The target is an EsaB/YukD family protein from Eubacteriales, or possibly one domain of it.

Target sequence: MMIVKVIFAEMNHAYDFKVDETQKVKQVATEMAEMIAEKEHLNLSKDPGMFLLCQQNRQSVFLPESTLADNQVSYGDTLFLV

Starting nanobody, numbered sequentially along the chain: QVQLQESGGGLVQPGGSLRLSCTASESRFSRGDMGWYRQISGKERELVARISFGDGSTDYSDSVKGRFTITRDNTKNTVYLQMNSLKRGDTAVYYCNAEVEGRYFTLLIWGQGTQVTVSS

Predicted structure:
Amino acid sequence: MMIVKVIFAEMNHAYDFKVDETQKVKQVATEMAEMIAEKEHLNLSKDPGMFLLCQQNRQSVFLPESTLADNQVSYGDTLFLV
Amino acid sequence: QVQLQESGGGLVQPGGSLRLSCTASESRFSRGDMGWYRQISGKERELVARISFGDGSTDYSDSVKGRFTITRDNTKNTVYLQMNSLKRGDTAVYYCNAEVEGRYFTLLIWGQGTQVTVSS
């Protein structure tokens, strides 16, 4: 388990998540979008399964079938949910 | 939008006491583990005390054991931190934290922080 900061780009707000780095990115991104929408009582711009993750410093998104560990996400890293 | 409301911070003399409170705006934000972290100026945020939703077990940092007590009242969606025998080294911004569990991970919700200053 590790803590990451996720910036939900649609709101430009940061959220802290405690995540299992062995989980697949597609499941992580989908549930993060769902949990944020429920927390904020908002409608998402698109289907939760269409959200993607990337590191703030990188130009490419994480492959949905990869894990956070595969993408070398470290404890305390900042990710974008787009 | 404030989802954890902290109160009880302030200025106190060494040896004094304060009681912090943190109320969740909805019961679903208090159905996980809750706790207190603090940020001493110039340092990273550190755990102070945590209380489990399930069995109510508690965990304290070594620096506060025997002086601080965490409790929760689930009917009020509130967690409390009784802080006794305060020392100057306890001066910090104290943040309430709540865990909201998902299927694969946990969302961490933070309060805005309340200043505790121990000074003579």
């Amino acid at each position: 388990m590790m803590i990451v900061k996720v910036i939900f780009a649609e709101m430009n707000h940061a959220y802290d998540f405690k995540v299992d780095e062995t989980q697949k990115v597609k499941q992580v991104a989908t549930e993060m979008a769902e949990m944020i929408a429920e927390k904020e009582h908002l409608n998402l711009s698109k289907d939760p399964g269409m959200f993607l993750l990337c590191q703030q410093n990188r130009q490419s998104v994480f492959l949905p079938e990869s894990t956070l560990a595969d993408n070398q996400v470290s404890y305390g890293d900042t990710l974008f949910l787009v | 939008q404030v989802q954890l409301q902290e109160s009880g911070g302030g200025l106190v003399q060494p040896g004094g006491s304060l009681r912090l409170s943190c109320t969740a705006s909805e019961s679903r934000f208090s159905r996980g583990d809750m706790g207190w972290y603090r940020q001493i100026s110039g340092k990273e945020r550190e755990l102070v005390a945590r209380i489990s939703f399930g069995d109510g077990s508690t965990d304290y940092s070594d620096s506060v054991k025997g002086r601080f007590t965490i409790t929760r009242d689930n009917t009020k969606n509130t967690v409390y931190l009784q802080m006794n025998s305060l020392k100057r080294g306890d001066t910090a911004v104290y943040y309430c934290n709540a865990e909201v569990e998902g299927r694969y991970f946990t969302l961490l919700i933070w309060g805005q922080g309340t200043q505790v200053t121990v000074s003579s």

Every structure and outcome here is a prediction, with no measured affinity behind it.

The first round puts leucine in place of the nanobody's Phe29, tyrosine in place of Phe105 and serine in place of Leu108. On the target, Phe29 rests against Lys39, Phe105 lies among Phe17, Val19, Val28, Glu31, Met32 and Met35, and Leu108 touches Ile3 and hydrogen-bonds to Asp16, backbone to backbone. The calculation strongly disfavors the trio and finds no reliable binding mode. Added hydroxyls may suit these greasy contacts poorly, but no single swap can be blamed.

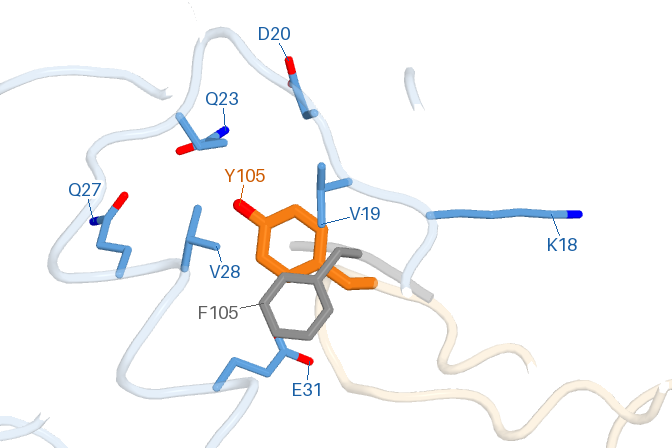
Tyrosine in place of Phe105 near target Val19, Val28 and Glu31, with the old side chain gray, the new one orange and target residues blue. The close-ups each come from a single predicted structure, whose polar contacts are dashed; the text counts only contacts that most of the models share.

Next, aspartate replaces Glu99, which forms a salt bridge with target Lys18. Arginine replaces Tyr104, which meets target Gln23, Gln27 and Glu31, and isoleucine replaces Leu108. Predicted binding is about unchanged, so the parent sequence stays. Asp99 keeps the salt bridge, Arg104 forms one with Glu31, and Ile108 retains the backbone bond, which may be why the set is tolerated.

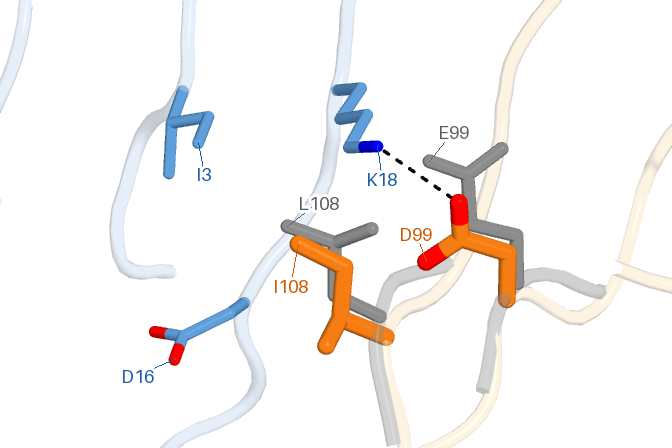
Isoleucine at 108 and aspartate at 99, with target Ile3, Asp16 and Lys18.

Isoleucine then goes in place of Thr106, a CDR3 residue that leans on target Lys18 and pairs with its backbone. This is expected to help, and the variant becomes the parent sequence. Ile106 keeps both interactions and also reaches target Met1. Like threonine, it is branched and suits an extended strand, but its greasier side chain probably fits better against methionine and the lysine's hydrocarbon stem.

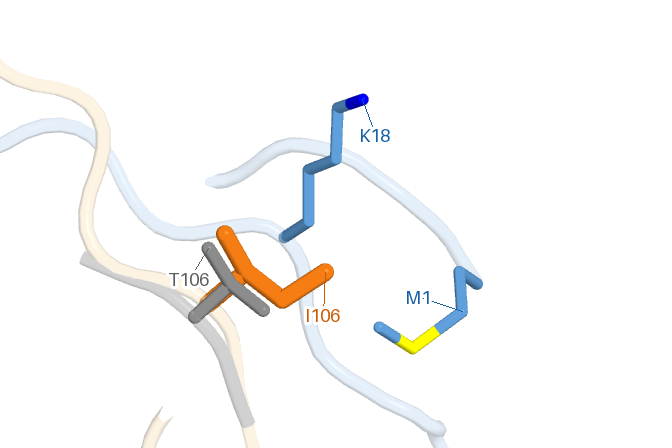
Isoleucine in place of Thr106, beside target Met1 and Lys18.

The following round tries leucine for Gly102, glycine for Arg103 and proline for Leu108. Gly102 only grazes target Glu31 and Met35, Arg103 bonds to Glu31 through its backbone, and Leu108 pairs with Asp16. The predicted loss is large, with no dependable pose. Proline lacks the amide hydrogen used in strand pairing, making it a plausible culprit, though the other swaps could also distort the loop.

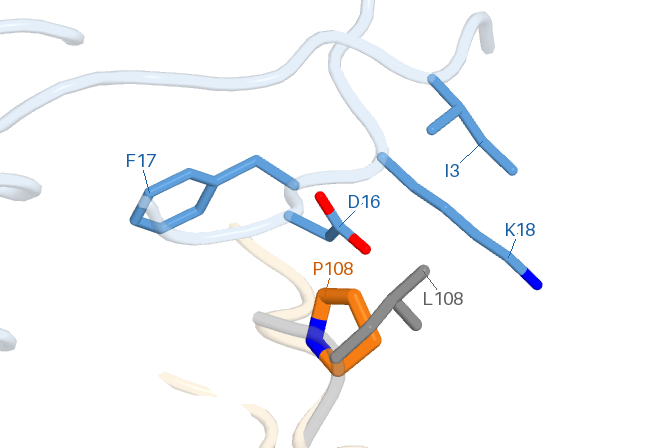
Proline at 108, overlaid on the parent sequence's pose, near target Ile3, Asp16, Phe17 and Lys18.

Arginine in place of Glu99 reverses the charge facing target Lys18. The variant is predicted to bind far worse. Arg99 finds no lasting partner, and contacts shift elsewhere, with the nanobody's Arg28 losing its bond to target Glu38. Since this swap comes alone, it is good evidence that exchanging attraction for likely repulsion here is costly.

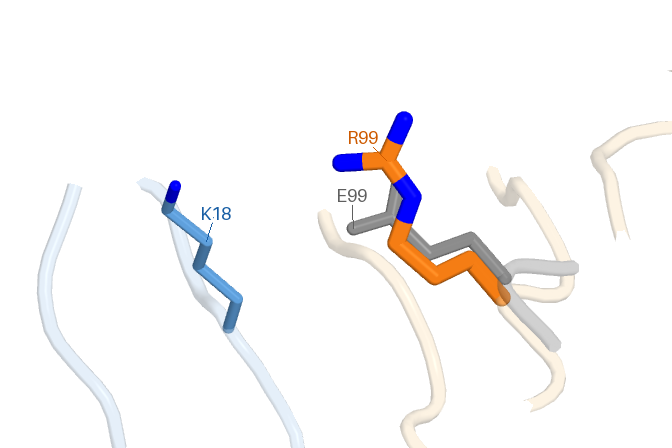
Arginine in place of Glu99, with target Lys18.

Now aspartate replaces Val100, which sits on target Met35, and phenylalanine replaces Leu108, which lies along Asp16 and Lys18. The pair is inferior by the score. Phe108 keeps leucine's contacts and Asp100 gains a salt bridge to target Lys39, but the bridge from Glu99 to Lys18 disappears. That loss, or a charge pressed against methionine, may outweigh the new pairing.

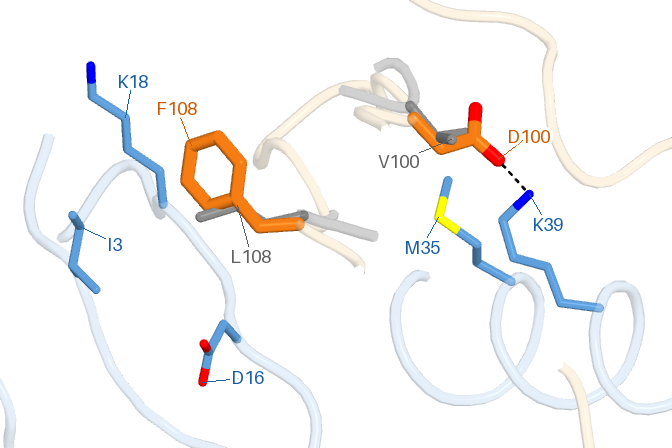
Phenylalanine at 108 and aspartate at 100, with target Asp16, Lys18, Met35 and Lys39.

Glutamine takes the place of Glu99, the partner of target Lys18, while histidines replace Arg103 and Leu108, whose backbones bond to target Glu31 and Asp16. This is expected to hurt badly. Both backbone bonds survive, and His103 adds a hydrogen bond to Glu31, but Gln99 and His108 no longer engage Lys18. The missing negative charge is a likely contributor.

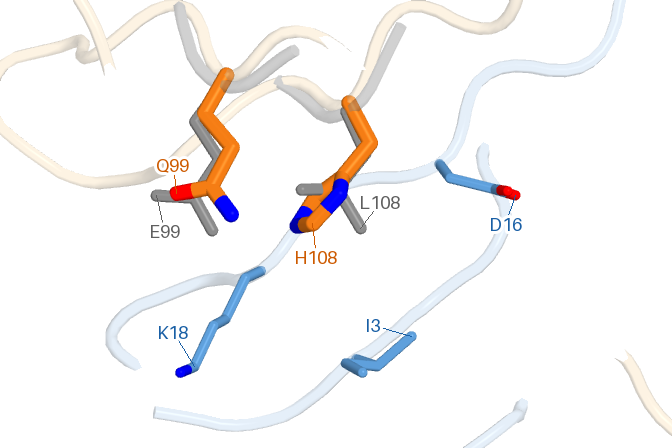
Histidine at 108 and glutamine at 99, with target Ile3, Asp16 and Lys18.

Another round brings tyrosine for Phe29, isoleucine for Val100 and phenylalanine for Leu107. The old residues touch, respectively, target Lys39, Met35, and a patch made of Tyr15, Phe17, Met35 and Lys39. The calculation favors the set, and all three swaps enter the parent sequence. Phe107 extends its reach to Ile36, Ile100 stays on Met35, and Tyr29 only brushes Lys39. Fuller packing between the target's strand and helix may explain the gain, despite hydrogen bonds lost to target Glu38 and His41, but the credit cannot be divided.

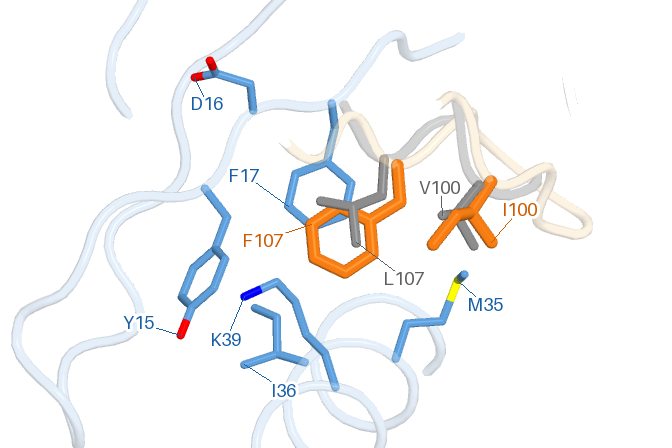
Phenylalanine at 107 and isoleucine at 100, with target Tyr15, Phe17, Met35, Ile36 and Lys39.

Lysine then replaces Arg28, now in a salt bridge with target Glu38, and glycine replaces Phe105, whose ring fills the hydrophobic patch around target Phe17, Val19 and Met35. The result is a predicted gain, and both swaps are carried forward. Lys28 preserves the bridge, while Gly105 gives up all the ring's packing and makes a backbone hydrogen bond to Glu31. The contacts do not readily explain this, though glycine might let the loop settle with less strain.

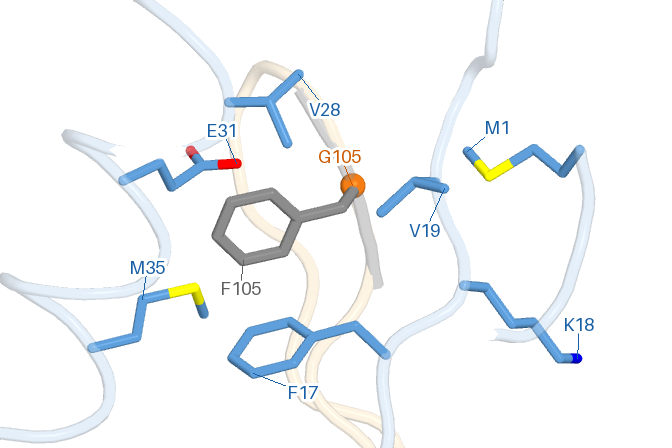
Glycine in place of Phe105, near target Phe17, Val19, Val28, Glu31 and Met35.

Aspartate in place of Gly102, at the edge of target Glu31 and Met35, comes with isoleucine in place of Leu108, the partner of Asp16. The pair is far inferior by the score and yields no trustworthy pose. Because Ile108 was tolerated in an earlier combination, suspicion falls on Asp102. The loop may need glycine's small size or flexibility, and an acid could also repel Glu31.

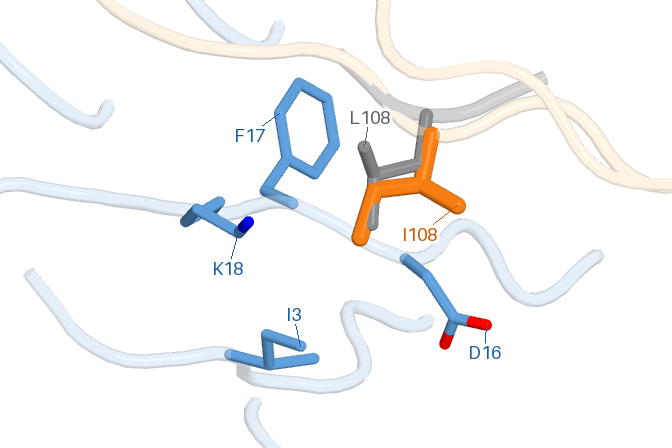
Isoleucine at 108, with target Ile3, Asp16, Phe17 and Lys18.

Threonines next replace Ile100, on target Met35, and Arg103, bonded to Glu31, while methionine replaces Phe107 in the patch between target Tyr15 and Ile36. The calculation sees little difference, and the parent sequence stands. Thr100 still touches Met35, Thr103 keeps the backbone bond, and Met107 holds the patch apart from Tyr15. These positions seem to allow some variety while their main contacts persist.

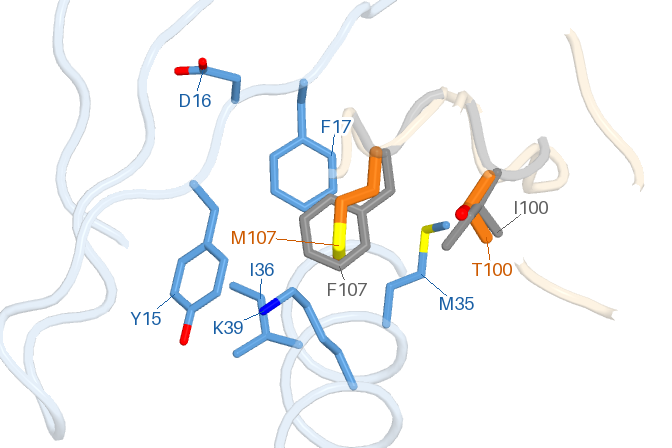
Methionine at 107 and threonine at 100, with target Tyr15, Phe17, Met35, Ile36 and Lys39.

Arginine goes in place of Ser57, a CDR2 residue with no stable target contact, and leucine in place of Glu101, which just skims target Met35. Predicted binding holds level, and neither swap is kept. Neither new side chain engages the target any further.

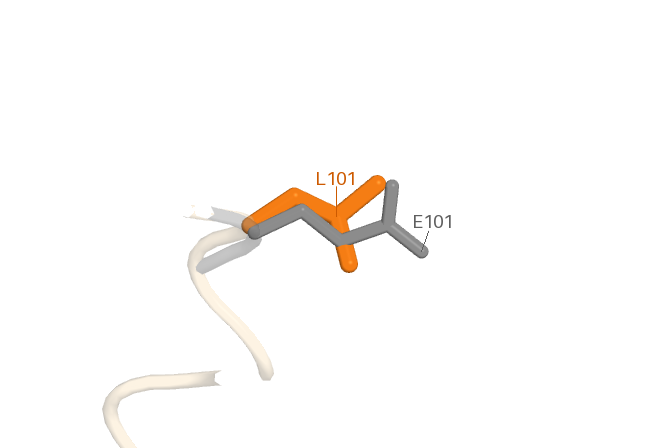
Leucine in place of Glu101, with no target residue close enough to draw.

Leucine in place of Glu101, on the fringe of target Met35, is then tried alone. It is neither favored nor disfavored. Leu101 remains peripheral, so its greasy side chain probably has little to bury itself against.

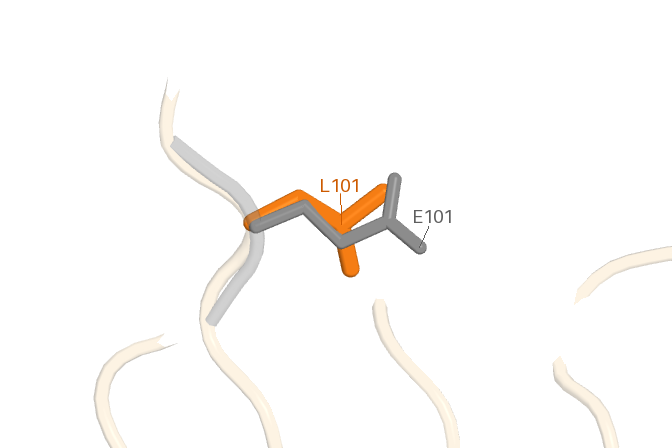
Leucine at 101 as a lone swap, with no target residue near enough to show.

The same leucine for Glu101 is paired with aspartate for Gly56, another CDR2 position out of steady contact. The score again barely moves, leaving the parent sequence in place. Asp56 finds no partner and Leu101 still only skims target Met35, suggesting that both lie outside the working interface.

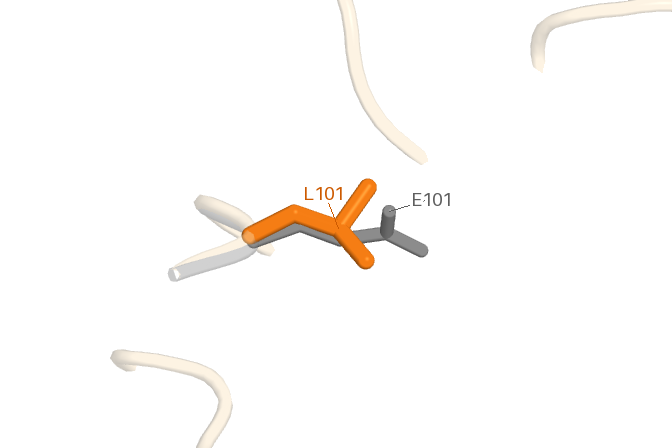
Leucine replacing Glu101, with no target residue within drawing range.

Lysine now replaces Ser52, which has no regular target contact, asparagine replaces Glu99, opposite target Lys18, and leucine replaces Ile100, on Met35. This variant is predicted to bind worse. Lys52 finds no partner, Asn99 loses the salt bridge, and Leu100 largely slips off Met35. Either loss could matter, and the first fits the pattern of the other non-acidic swaps at 99.

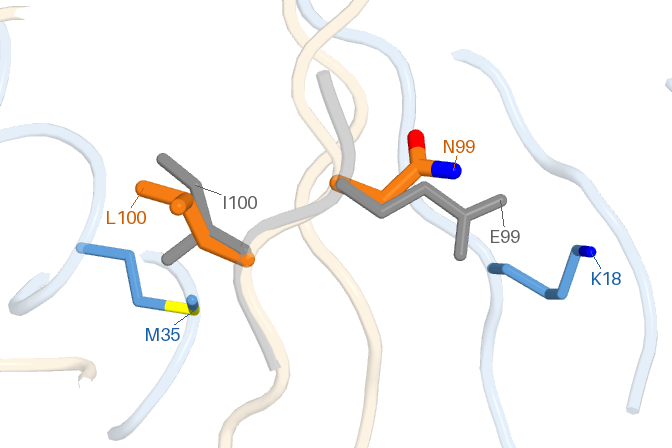
Leucine at 100 and asparagine at 99, with target Lys18 and Met35.

Aspartate goes in place of Leu108, which lies along target Asp16 and Lys18, and lysine in place of Ile109, which rests on Lys39. The calculation disfavors them heavily and cannot place the nanobody with confidence. Each swap puts a charge beside a like charge, Asp108 by Asp16 and Lys109 by Lys39, so repulsion and lost hydrophobic packing are both plausible causes.

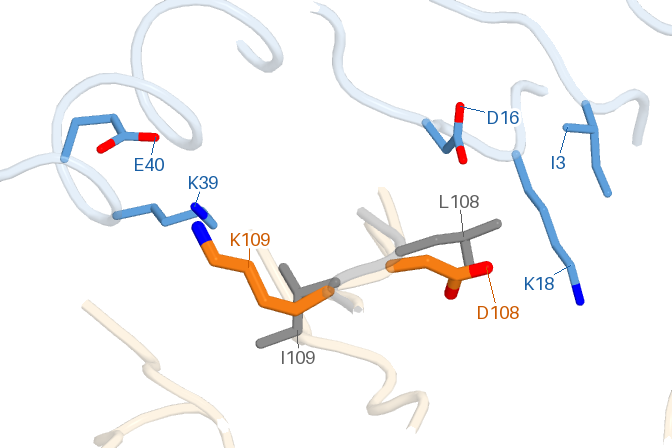
Aspartate at 108 and lysine at 109, overlaid on the parent sequence's pose, with target Asp16, Lys18 and Lys39.

The best design overall carries Lys28, Tyr29, Ile100, Gly105, Ile106 and Phe107. It is predicted to bind far better than the starting nanobody, with a confidently modelled interface.

Its sequence: QVQLQESGGGLVQPGGSLRLSCTASESKYSRGDMGWYRQISGKERELVARISFGDGSTDYSDSVKGRFTITRDNTKNTVYLQMNSLKRGDTAVYYCNAEIEGRYGIFLIWGQGTQVTVSS

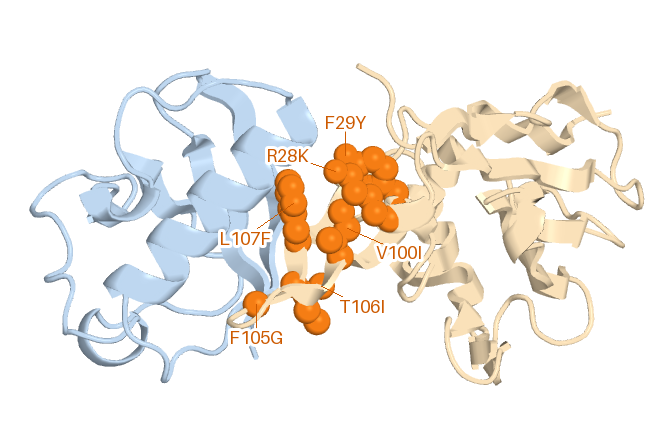
The final complex, with the target pale blue, the nanobody pale orange and the changed side chains as orange spheres.

Against this target, the predictions favor a CDR3 that pairs with the strand at Asp16 and Lys18 through the backbones of nanobody residues 108 and 106, with Trp110 adding a hydrogen bond to Asp16. They favor hydrophobic side chains along that stretch: isoleucine at 106 for target Met1 and Lys18, phenylalanine or perhaps methionine at 107 for the patch around Phe17, Met35 and Ile36, leucine at 108, and isoleucine at 109 against Lys39.

Along the target's helix, the preferred design sets Ile100 on Met35, bonds the backbone of residues 103 to 105 to Glu31, and offers Glu38 a positive charge from position 28. Glycine can serve at 105, so a large ring there appears dispensable. The clearest charge preference is for an acid at 99, facing target Lys18.

The predictions argue against removing that acid and, less firmly because the swaps came in groups, against replacing Gly102, putting aspartate at 100, proline or polar residues at 108, or lysine at 109. The swaps tried at 56, 57 and 101 make little computed difference.